# Shaping a minibinder for the toxin RelE

Our target is the bacterial addiction module toxin RelE: MNDALREIKPAIFVGSSQKDLRAFPSAVRSEIGQSLFEAQLGEHPRNAKPLKGLGGVLEIRDNFDGDTYRAVYTVRFEGVLYVLHAFQKKSTSGIATPQRHMDLIRQRLRDAEAIHKATKGD

Our starting design is a minibinder of 69 residues: VTLEQVLEKIGFTIALMAEELREQAAREFLEIWRTSGSSREARRRLMASFLRFMKLDEVVDAEEARRNQ

A model of the two together, with the target as the first chain:
């Protein structure tokens, strides 16, 4: 039996991130799902960029039908990929991530830390 | 390797698919884990399998849209 199972990071959804991601169009789910799976394998997805101001947090972007879909994850915590947030941003709404989304991402990063400590403890 | 262990690692990936595809995908992923000779082979086969199922999911989704017209 090979060690592939041990080498793949499990993914854990924080808050409503799974529900929000599942609500995206199927083509978007496919593209973002591929990118998240690449991250679980320890690779850097082509369409993931570091999120400014948050170390170890990345944002996957996928453009579909005139809108931008984003999924935010972190690999800051050893051995586990945490999906923090998924949202749609209209192409005409400007470039910057609204403060509301940044605040949620920061909160869910704290939530992920708590989950990780509880899982790693025993 | 058990199905539960597979789902613990990649249940998120499977949950992105239409419900009727999830059992098939989980069983194929388990088979890949059991039959691959190396971690590199397993990872390659898992990615290829995932991509194939996501293409099927797009077809299933299109069929649902047509029925709802």
């Amino acid at each position: 039996m090979n060690d592939a199972l041990r080498e793949i990071k499990p993914a854990i959804f924080v808050g409503s991130s799974q529900k929000d991601l599942r609500a995206f169009p199927s083509a978007v789910r496919s593209e973002i799902g591929q990118s998240l799976f690449e991250a679980q394998l320890g690779e850097h997805p082509r369409n993931a960029k570091p999120l400014k101001g948050l170390g170890g947090v990345l944002e996957i972007r996928d453009n579909f039908d005139g809108d931008t879909y984003r999924a935010v994850y972190t690999v800051r915590f050893e051995g586990v990929l945490y999906v923090l947030h998924a949202f749609q941003k209209k192409s005409t709404s400007g470039i910057a991530t609204p403060q509301r989304h940044m605040d949620l991402i920061r909160q869910r990063l704290r939530d992920a830390e708590a989950i990780h400590k509880a899982t790693k403890g025993d | 390797v058990t199905l539960e262990q597979v789902l613990e690692k990649i249940g998120f990936t499977i949950a992105l698919m239409a419900e009727e595809l999830r059992e098939q995908a989980a069983r194929e992923f388990l088979e890949i884990w059991r039959t691959s000779g190396s971690s590199r082979e397993a990872r390659r086969r898992l990615m290829a399998s995932f991509l194939r199922f996501m293409k099927l999911d797009e077809v299933v989704d299109a069929e649902e849209a047509r029925r709802n017209q």

Let's begin with the site. One side is formed by the target's N-terminal stretch, including L5, E7 and I8, and the strand carrying F13. A target helix presents S26, R29, S30, G33, Q34, F37, Q40 and L41, and the target's L21, R22 and E43 extend the surface. The binder meets this mix of hydrophobic and polar groups with three helices.

Every structure here is a computed model, and every binding outcome is a prediction drawn from such models, with nothing measured. In each round we mutate the running best and compare the variant against it.

## Round 1: F50L

We start with F50L; relative to the running best, predicted binding deteriorates sharply. In the binder's third helix, F50 lies against the target's G33, Q34 and F37. With leucine there, the model cannot place the binder reliably. Glycine leaves a hollow on a helix surface, and a broad aromatic ring plausibly covers that hollow and reaches the target's F37 better than leucine can. We keep F50.

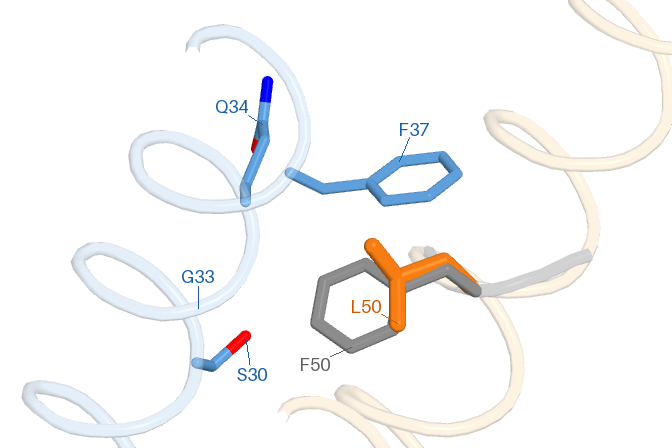
F50L beside target S30, G33, Q34 and F37, with the old side chain in gray, the new one in orange and the target's residues in blue. Only one of the repeated predictions is pictured each time, with dashes for its possible hydrogen bonds; the discussion ignores those that don't recur across predictions.

## Round 2: S38A

Once S38A is in the sequence, affinity is expected to be far lower. S38 sits in a binder loop and only grazes the target's N2, yet the alanine variant has no dependable docking arrangement. The contacts don't explain so large a loss. Perhaps the serine hydroxyl helps shape the loop leading into the third helix. Serine stays.

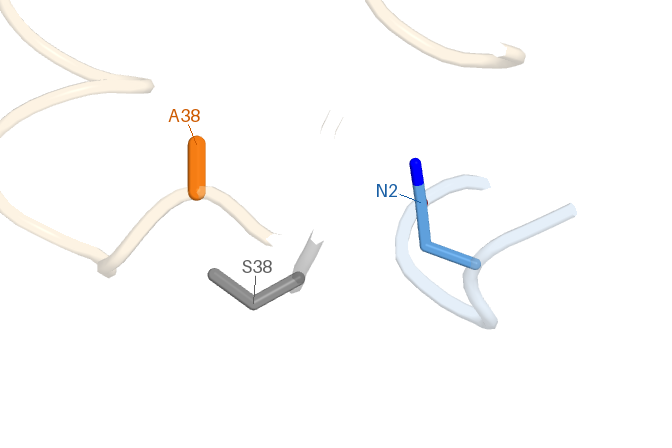
S38A near target N2, with the variant laid onto the earlier design's pose.

## Round 3: D61N

Once D61N is introduced, the modelled interaction with the target persists much as it was. D61, in the binder's third helix, rests against the target's S26 and hydrogen-bonds to it. Asparagine retains the hydrogen bond without the negative charge, which suggests that the charge contributes little. We continue with D61.

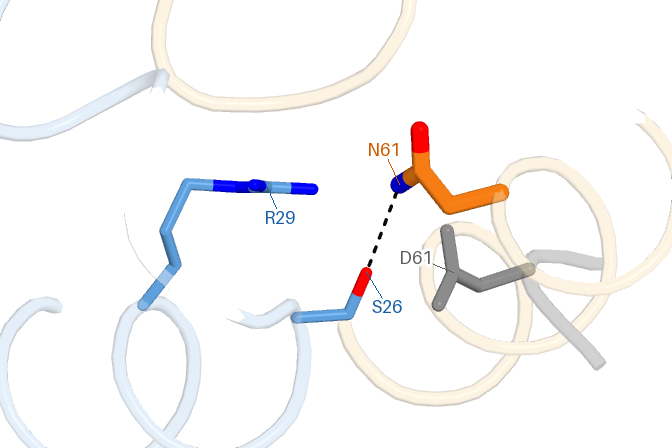
D61N with target S26 and R29.

## Round 4: M47I

For M47I, predicted binding is about level with the running best. Methionine, on the binder's third helix, contacts the target's F37 and E38, while isoleucine contacts its E38 and L41. Elsewhere, binder I10 and T13 settle against target F37, but binder K9 loses a hydrogen bond to the target's L5 backbone, and binder F12 leaves target A11. The gains and losses appear to cancel, and M47 remains.

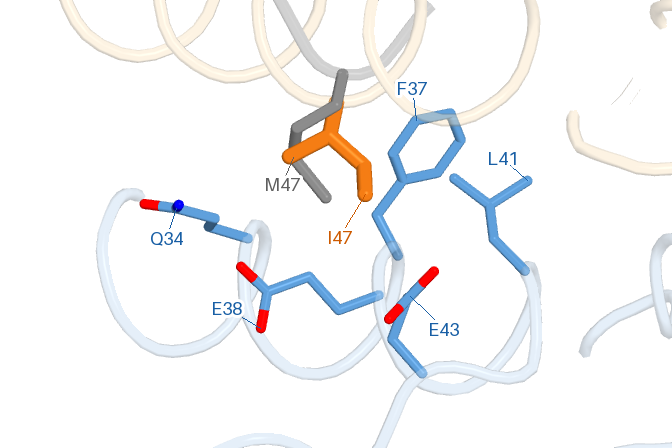
M47I among target Q34, F37, E38, L41 and E43.

## Round 5: M54Q

With M54Q in the sequence, computed affinity is lower. M54 extends from the binder's third helix to lie against the target's S30; with glutamine, no trustworthy model of the complex emerges. The two side chains have similar reach, so a likely reading is that this spot suits a flexible, nonpolar group better than an amide, which is costly to remove from water. We retain methionine.

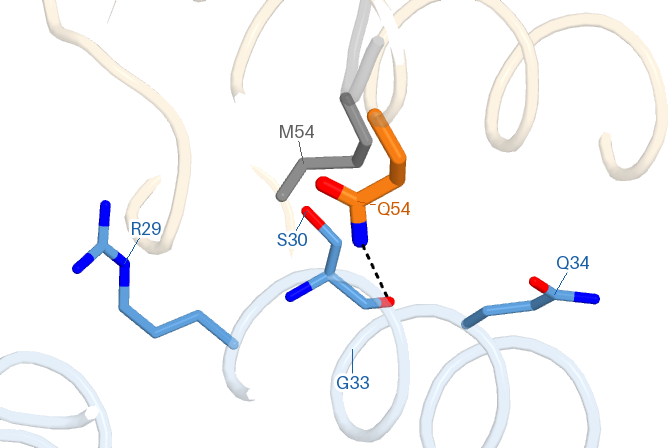
M54Q alongside target R29, S30, G33 and Q34.

## Round 6: I10F

Once I10F is introduced, the predicted interaction strengthens. In the binder's first helix, isoleucine only brushes the target's I8, F37 and Q40. Phenylalanine packs against all of them and reaches the target's L41 as well, so the larger ring seems to fill a mostly hydrophobic space that was underoccupied. Binder F29 also gains contact with target F37, although binder W33 loses its backbone hydrogen bond to target N2. I10F is carried forward.

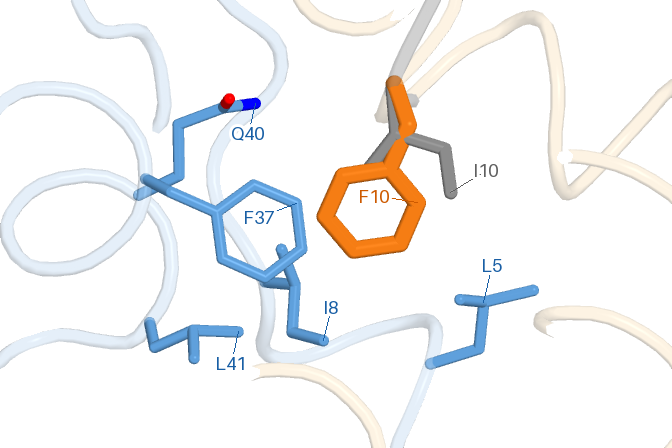
I10F with target L5, I8, F37, Q40 and L41.

## Round 7: R34P

Next is R34P; relative to the running best, predicted binding is essentially unchanged. Neither arginine nor proline makes a lasting target contact from this position in the binder's second helix. Elsewhere, binder Q5 meets target L5 and binder W33 meets target M1, to no evident benefit. Proline often disrupts helices, but may be tolerated so near the end of this one. We stay with R34.

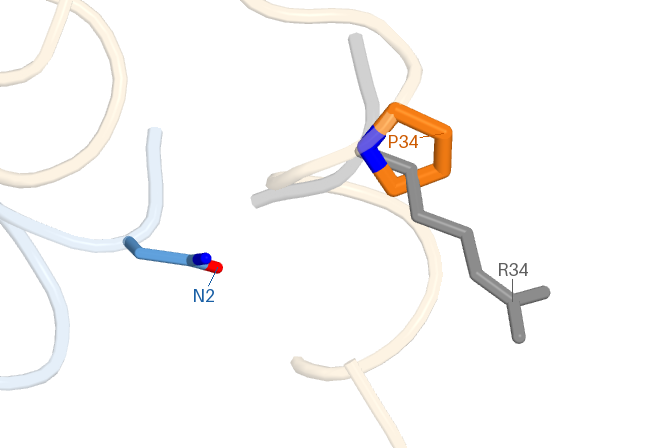
R34P shown with target N2.

## Round 8: R43K/M47K

Once R43K/M47K is in the sequence, affinity is predicted to be higher. Both positions lie in the binder's third helix. In the running best, R43 simply leans on the target's L41. K43 keeps that contact, hydrogen-bonds to the same residue's backbone and forms a salt bridge with target E7, as arginine does in the starting model.

At binder position 47, lysine gives up methionine's contact with target F37 but still lies along target E38 and L41, and it adds a salt bridge with target E43. The backbones of binder K47 and L51 also gain hydrogen bonds to target Q34. Lysine's hydrocarbon stem and positive tip seem well matched to a hydrophobic patch edged with acids. We carry both mutations forward, unable to assign the gain to either alone.

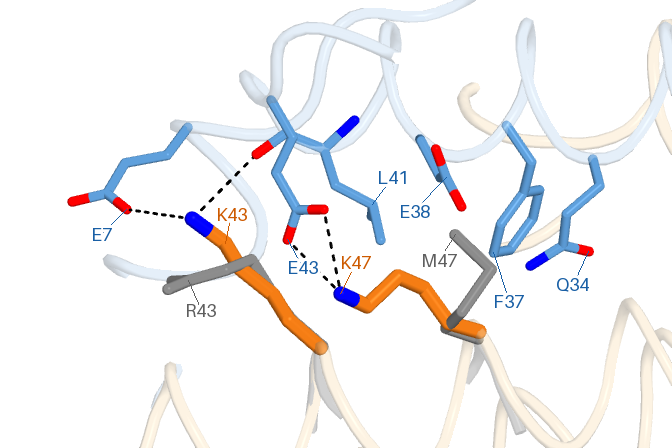
R43K/M47K with target E7, Q34, F37, E38, L41 and E43.

## Round 9: K9G

When K9G is introduced, the modelled interaction weakens. K9, in the binder's first helix, stretches across the target's L5, I8 and P10 and hydrogen-bonds to the backbone of that I8. Glycine preserves only the hydrogen bond from the binder's backbone to target Q40. The missing side chain probably accounts for the loss, and glycine may loosen the helix too. K9 is retained.

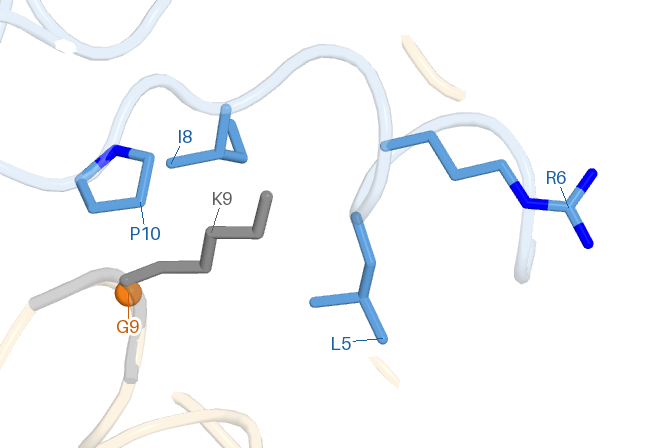
K9G beside target L5, R6, I8 and P10.

## Round 10: D61M

For D61M, computed binding stays close to that of the running best. Here binder D61 touches the target's S26 and forms a salt bridge with its R29, whereas methionine only skims both. Together with the asparagine variant, this suggests that the position matters little, even when the model shows a salt bridge there. We leave D61 in place.

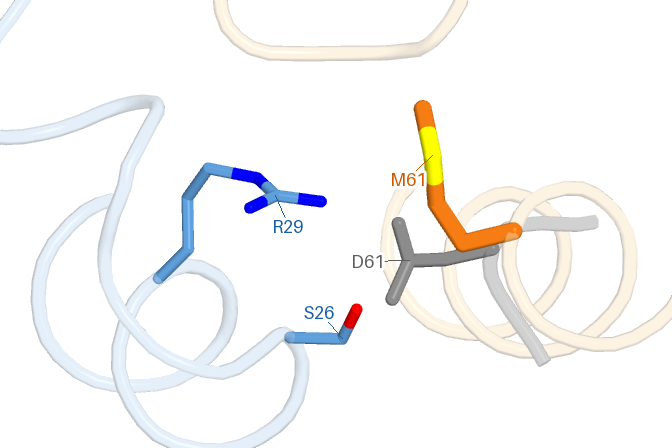
D61M with target S26 and R29.

## Round 11: T13K/K47N

Once T13K/K47N is in the sequence, expected affinity is lower. In the binder's first helix, T13 hydrogen-bonds to target Q40; lysine instead bonds to the backbone of target G33 and lies against target F37. In the third helix, N47 hydrogen-bonds to target Q34 but lacks lysine's packing against target E38, L41 and E43, along with the salt bridge.

The neighbours shift as well. Binder F10 exchanges target Q40 and L41 for L5, while binder F12 picks up target L36 and Q40 and loses its backbone hydrogen bond to target Q18. Either mutation could be responsible, and we take neither.

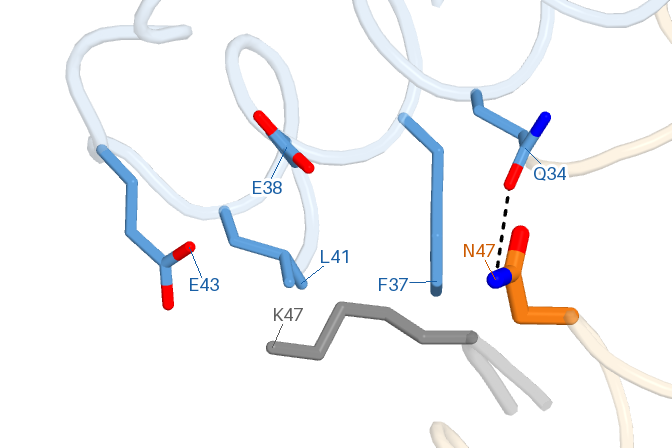
K47N among target Q34, F37, E38, L41 and E43.

## Round 12: L16D

Once L16D is introduced, the predicted interaction weakens greatly. L16, in the binder's first helix, nestles against the target's F13 and L21, and its backbone hydrogen-bonds to the target's R22 and R29. Aspartate trades all that for contact and a salt bridge with target R22. Binder K9, F10 and A15 also lose contacts along the helix. An ion pair is apparently poor compensation for uncovering this hydrophobic patch, so leucine stays.

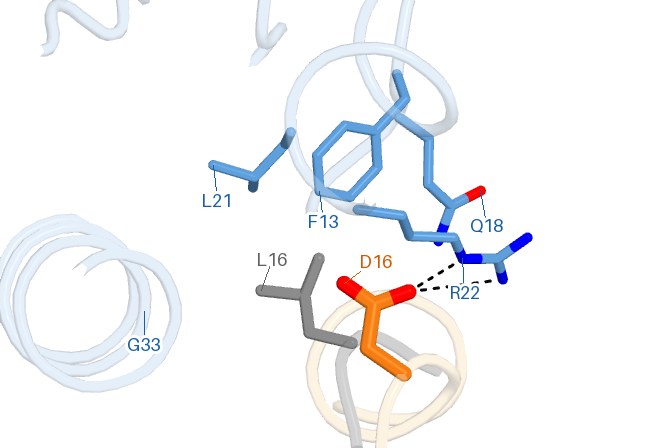
L16D with target F13, Q18, L21, R22 and G33.

## Round 13: R22H

Now R22H; relative to the running best, modelled binding hardly changes. The binder's R22, in its second helix, sits near the target's own R22, bringing like charges together. Histidine removes that pairing and makes no stable contact itself. Hydrogen bonds appear from binder K9 to the target's L5 backbone and from binder S39 to target E7. The repulsion is presumably mild, perhaps screened by water, and we keep arginine.

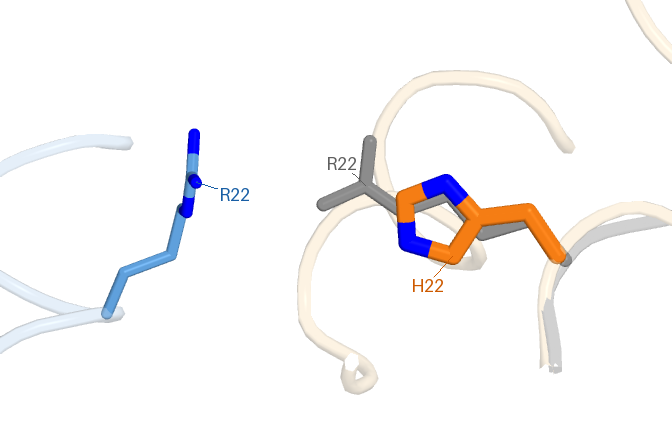
The binder's R22H mutation with the target's R22.

## Round 14: W33V

With W33V in the sequence, predicted affinity is higher. Tryptophan, in the binder's second helix, spreads over the target's M1, A4, L5 and I8. Valine keeps only the contact with target L5, but its backbone hydrogen-bonds to target N2, as does that of binder S36. Binder S39 gains a hydrogen bond to the target's D3 backbone, and binder K9 to its L5 backbone, while binder K43 loses its bond to the target's L41 backbone.

We can infer that a smaller side chain lets the target's N-terminus settle into a better position for hydrogen bonding. W33V joins the running best.

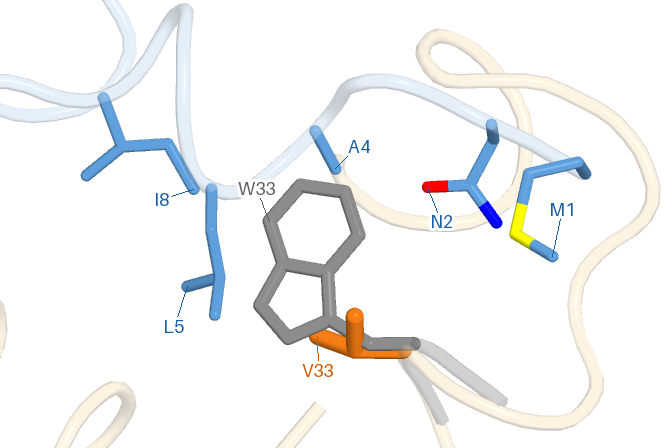
W33V beside target M1, N2, A4, L5 and I8.

## Round 15: K9F/F10E

Once K9F/F10E is introduced, the computed interaction weakens severely. In the running best, these first-helix neighbours together cover the target's L5, I8, P10, F37, Q40 and L41. Neither replacement holds a consistent contact. Binder V1 moves onto target L5, I8 and P10, and binder F12 and L51 lose interactions, suggesting a shifted pose. A carboxylate would be hard to bury where F10 sits, though we cannot separate its effect from that of K9F. Both mutations are set aside.

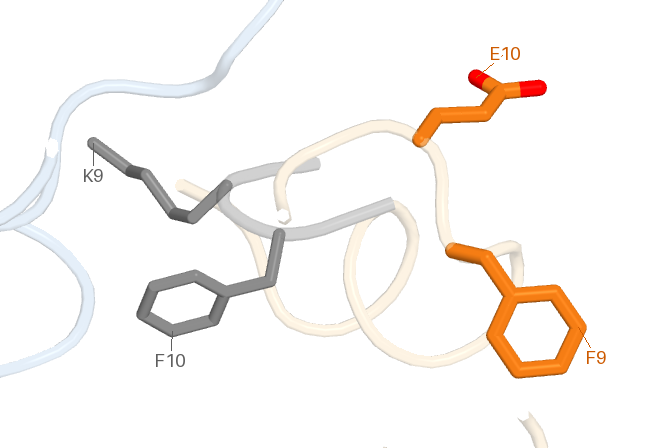
K9F/F10E, with the old binder laid onto the new pose.

## Round 16: D57S

For D57S, predicted binding improves on the running best. D57, in the binder's third helix, forms a salt bridge with the target's R29, and serine has no persistent target contact. Meanwhile, binder L16 gains packing against that arginine, which still pairs with binder D61. Perhaps releasing it from D57 lets it lie more favorably against the leucine, but the contacts only partly explain the gain. We carry D57S forward.

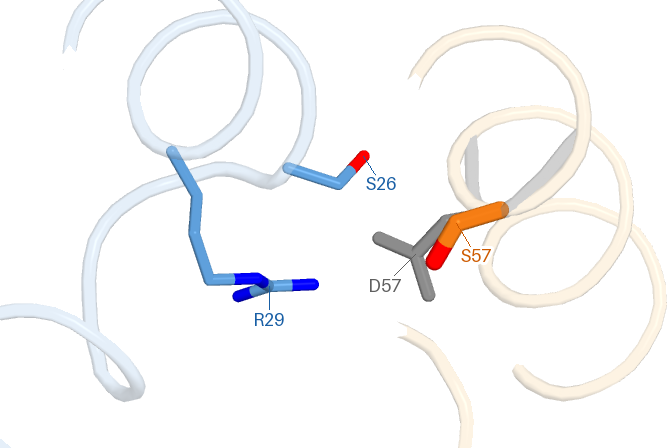
D57S with target S26 and R29.

## Round 17: S39T

Once S39T is in the sequence, affinity is expected to be about the same. At the start of the binder's third helix, serine touches target A4 and hydrogen-bonds to the backbone of target D3 and A4. Threonine gives up those bonds and packs against target A4 and E7, while binder K43 regains its hydrogen bond to the target's L41 backbone. It looks like an even trade, and S39 stays.

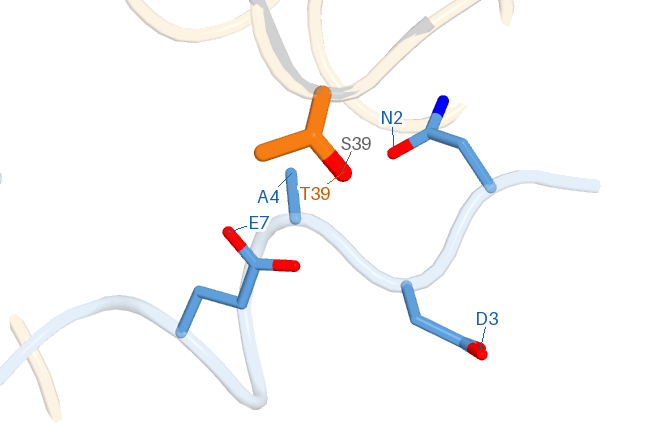
S39T near target N2, D3, A4 and E7.

## What RelE wants from a binder

The best design overall carries I10F/W33V/R43K/M47K/D57S: VTLEQVLEKFGFTIALMAEELREQAAREFLEIVRTSGSSREAKRRLKASFLRFMKLSEVVDAEEARRNQ

Its predicted binding is far better than that of the starting design, and its interface is modelled with confidence.

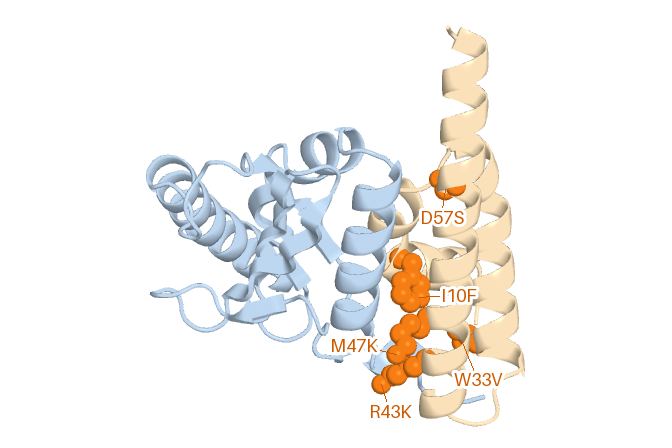
The whole final complex, with the target in pale blue, the binder in pale orange and the side chains that differ from the start as orange spheres.

The predictions favor a hydrophobic centre, with aromatic rings at binder positions 10 and 50 against the target's F37. They also favor leucine at binder position 16, by target L21, and methionine at 54, over target S30.

Around that centre, they favor long, positive side chains that both pack and make polar contacts: binder K9 along the target's N-terminal stretch, and binder K43 and K47, supported as a pair, toward target E7 and E43. Smaller residues do well elsewhere on the binder, with valine preferred at 33 and serine at 38 and 57. Binder positions 22, 34, 39 and 61 tolerate the replacements tried.

The predictions argue against shrinking binder F50, stripping the side chain from K9, removing the hydroxyl from S38, or putting an acid at 16 or an amide at 54. They also disfavor the combinations T13K/K47N and K9F/F10E. On this target, the models appear to reward a salt bridge when it accompanies good packing, and to penalize one that comes at packing's expense.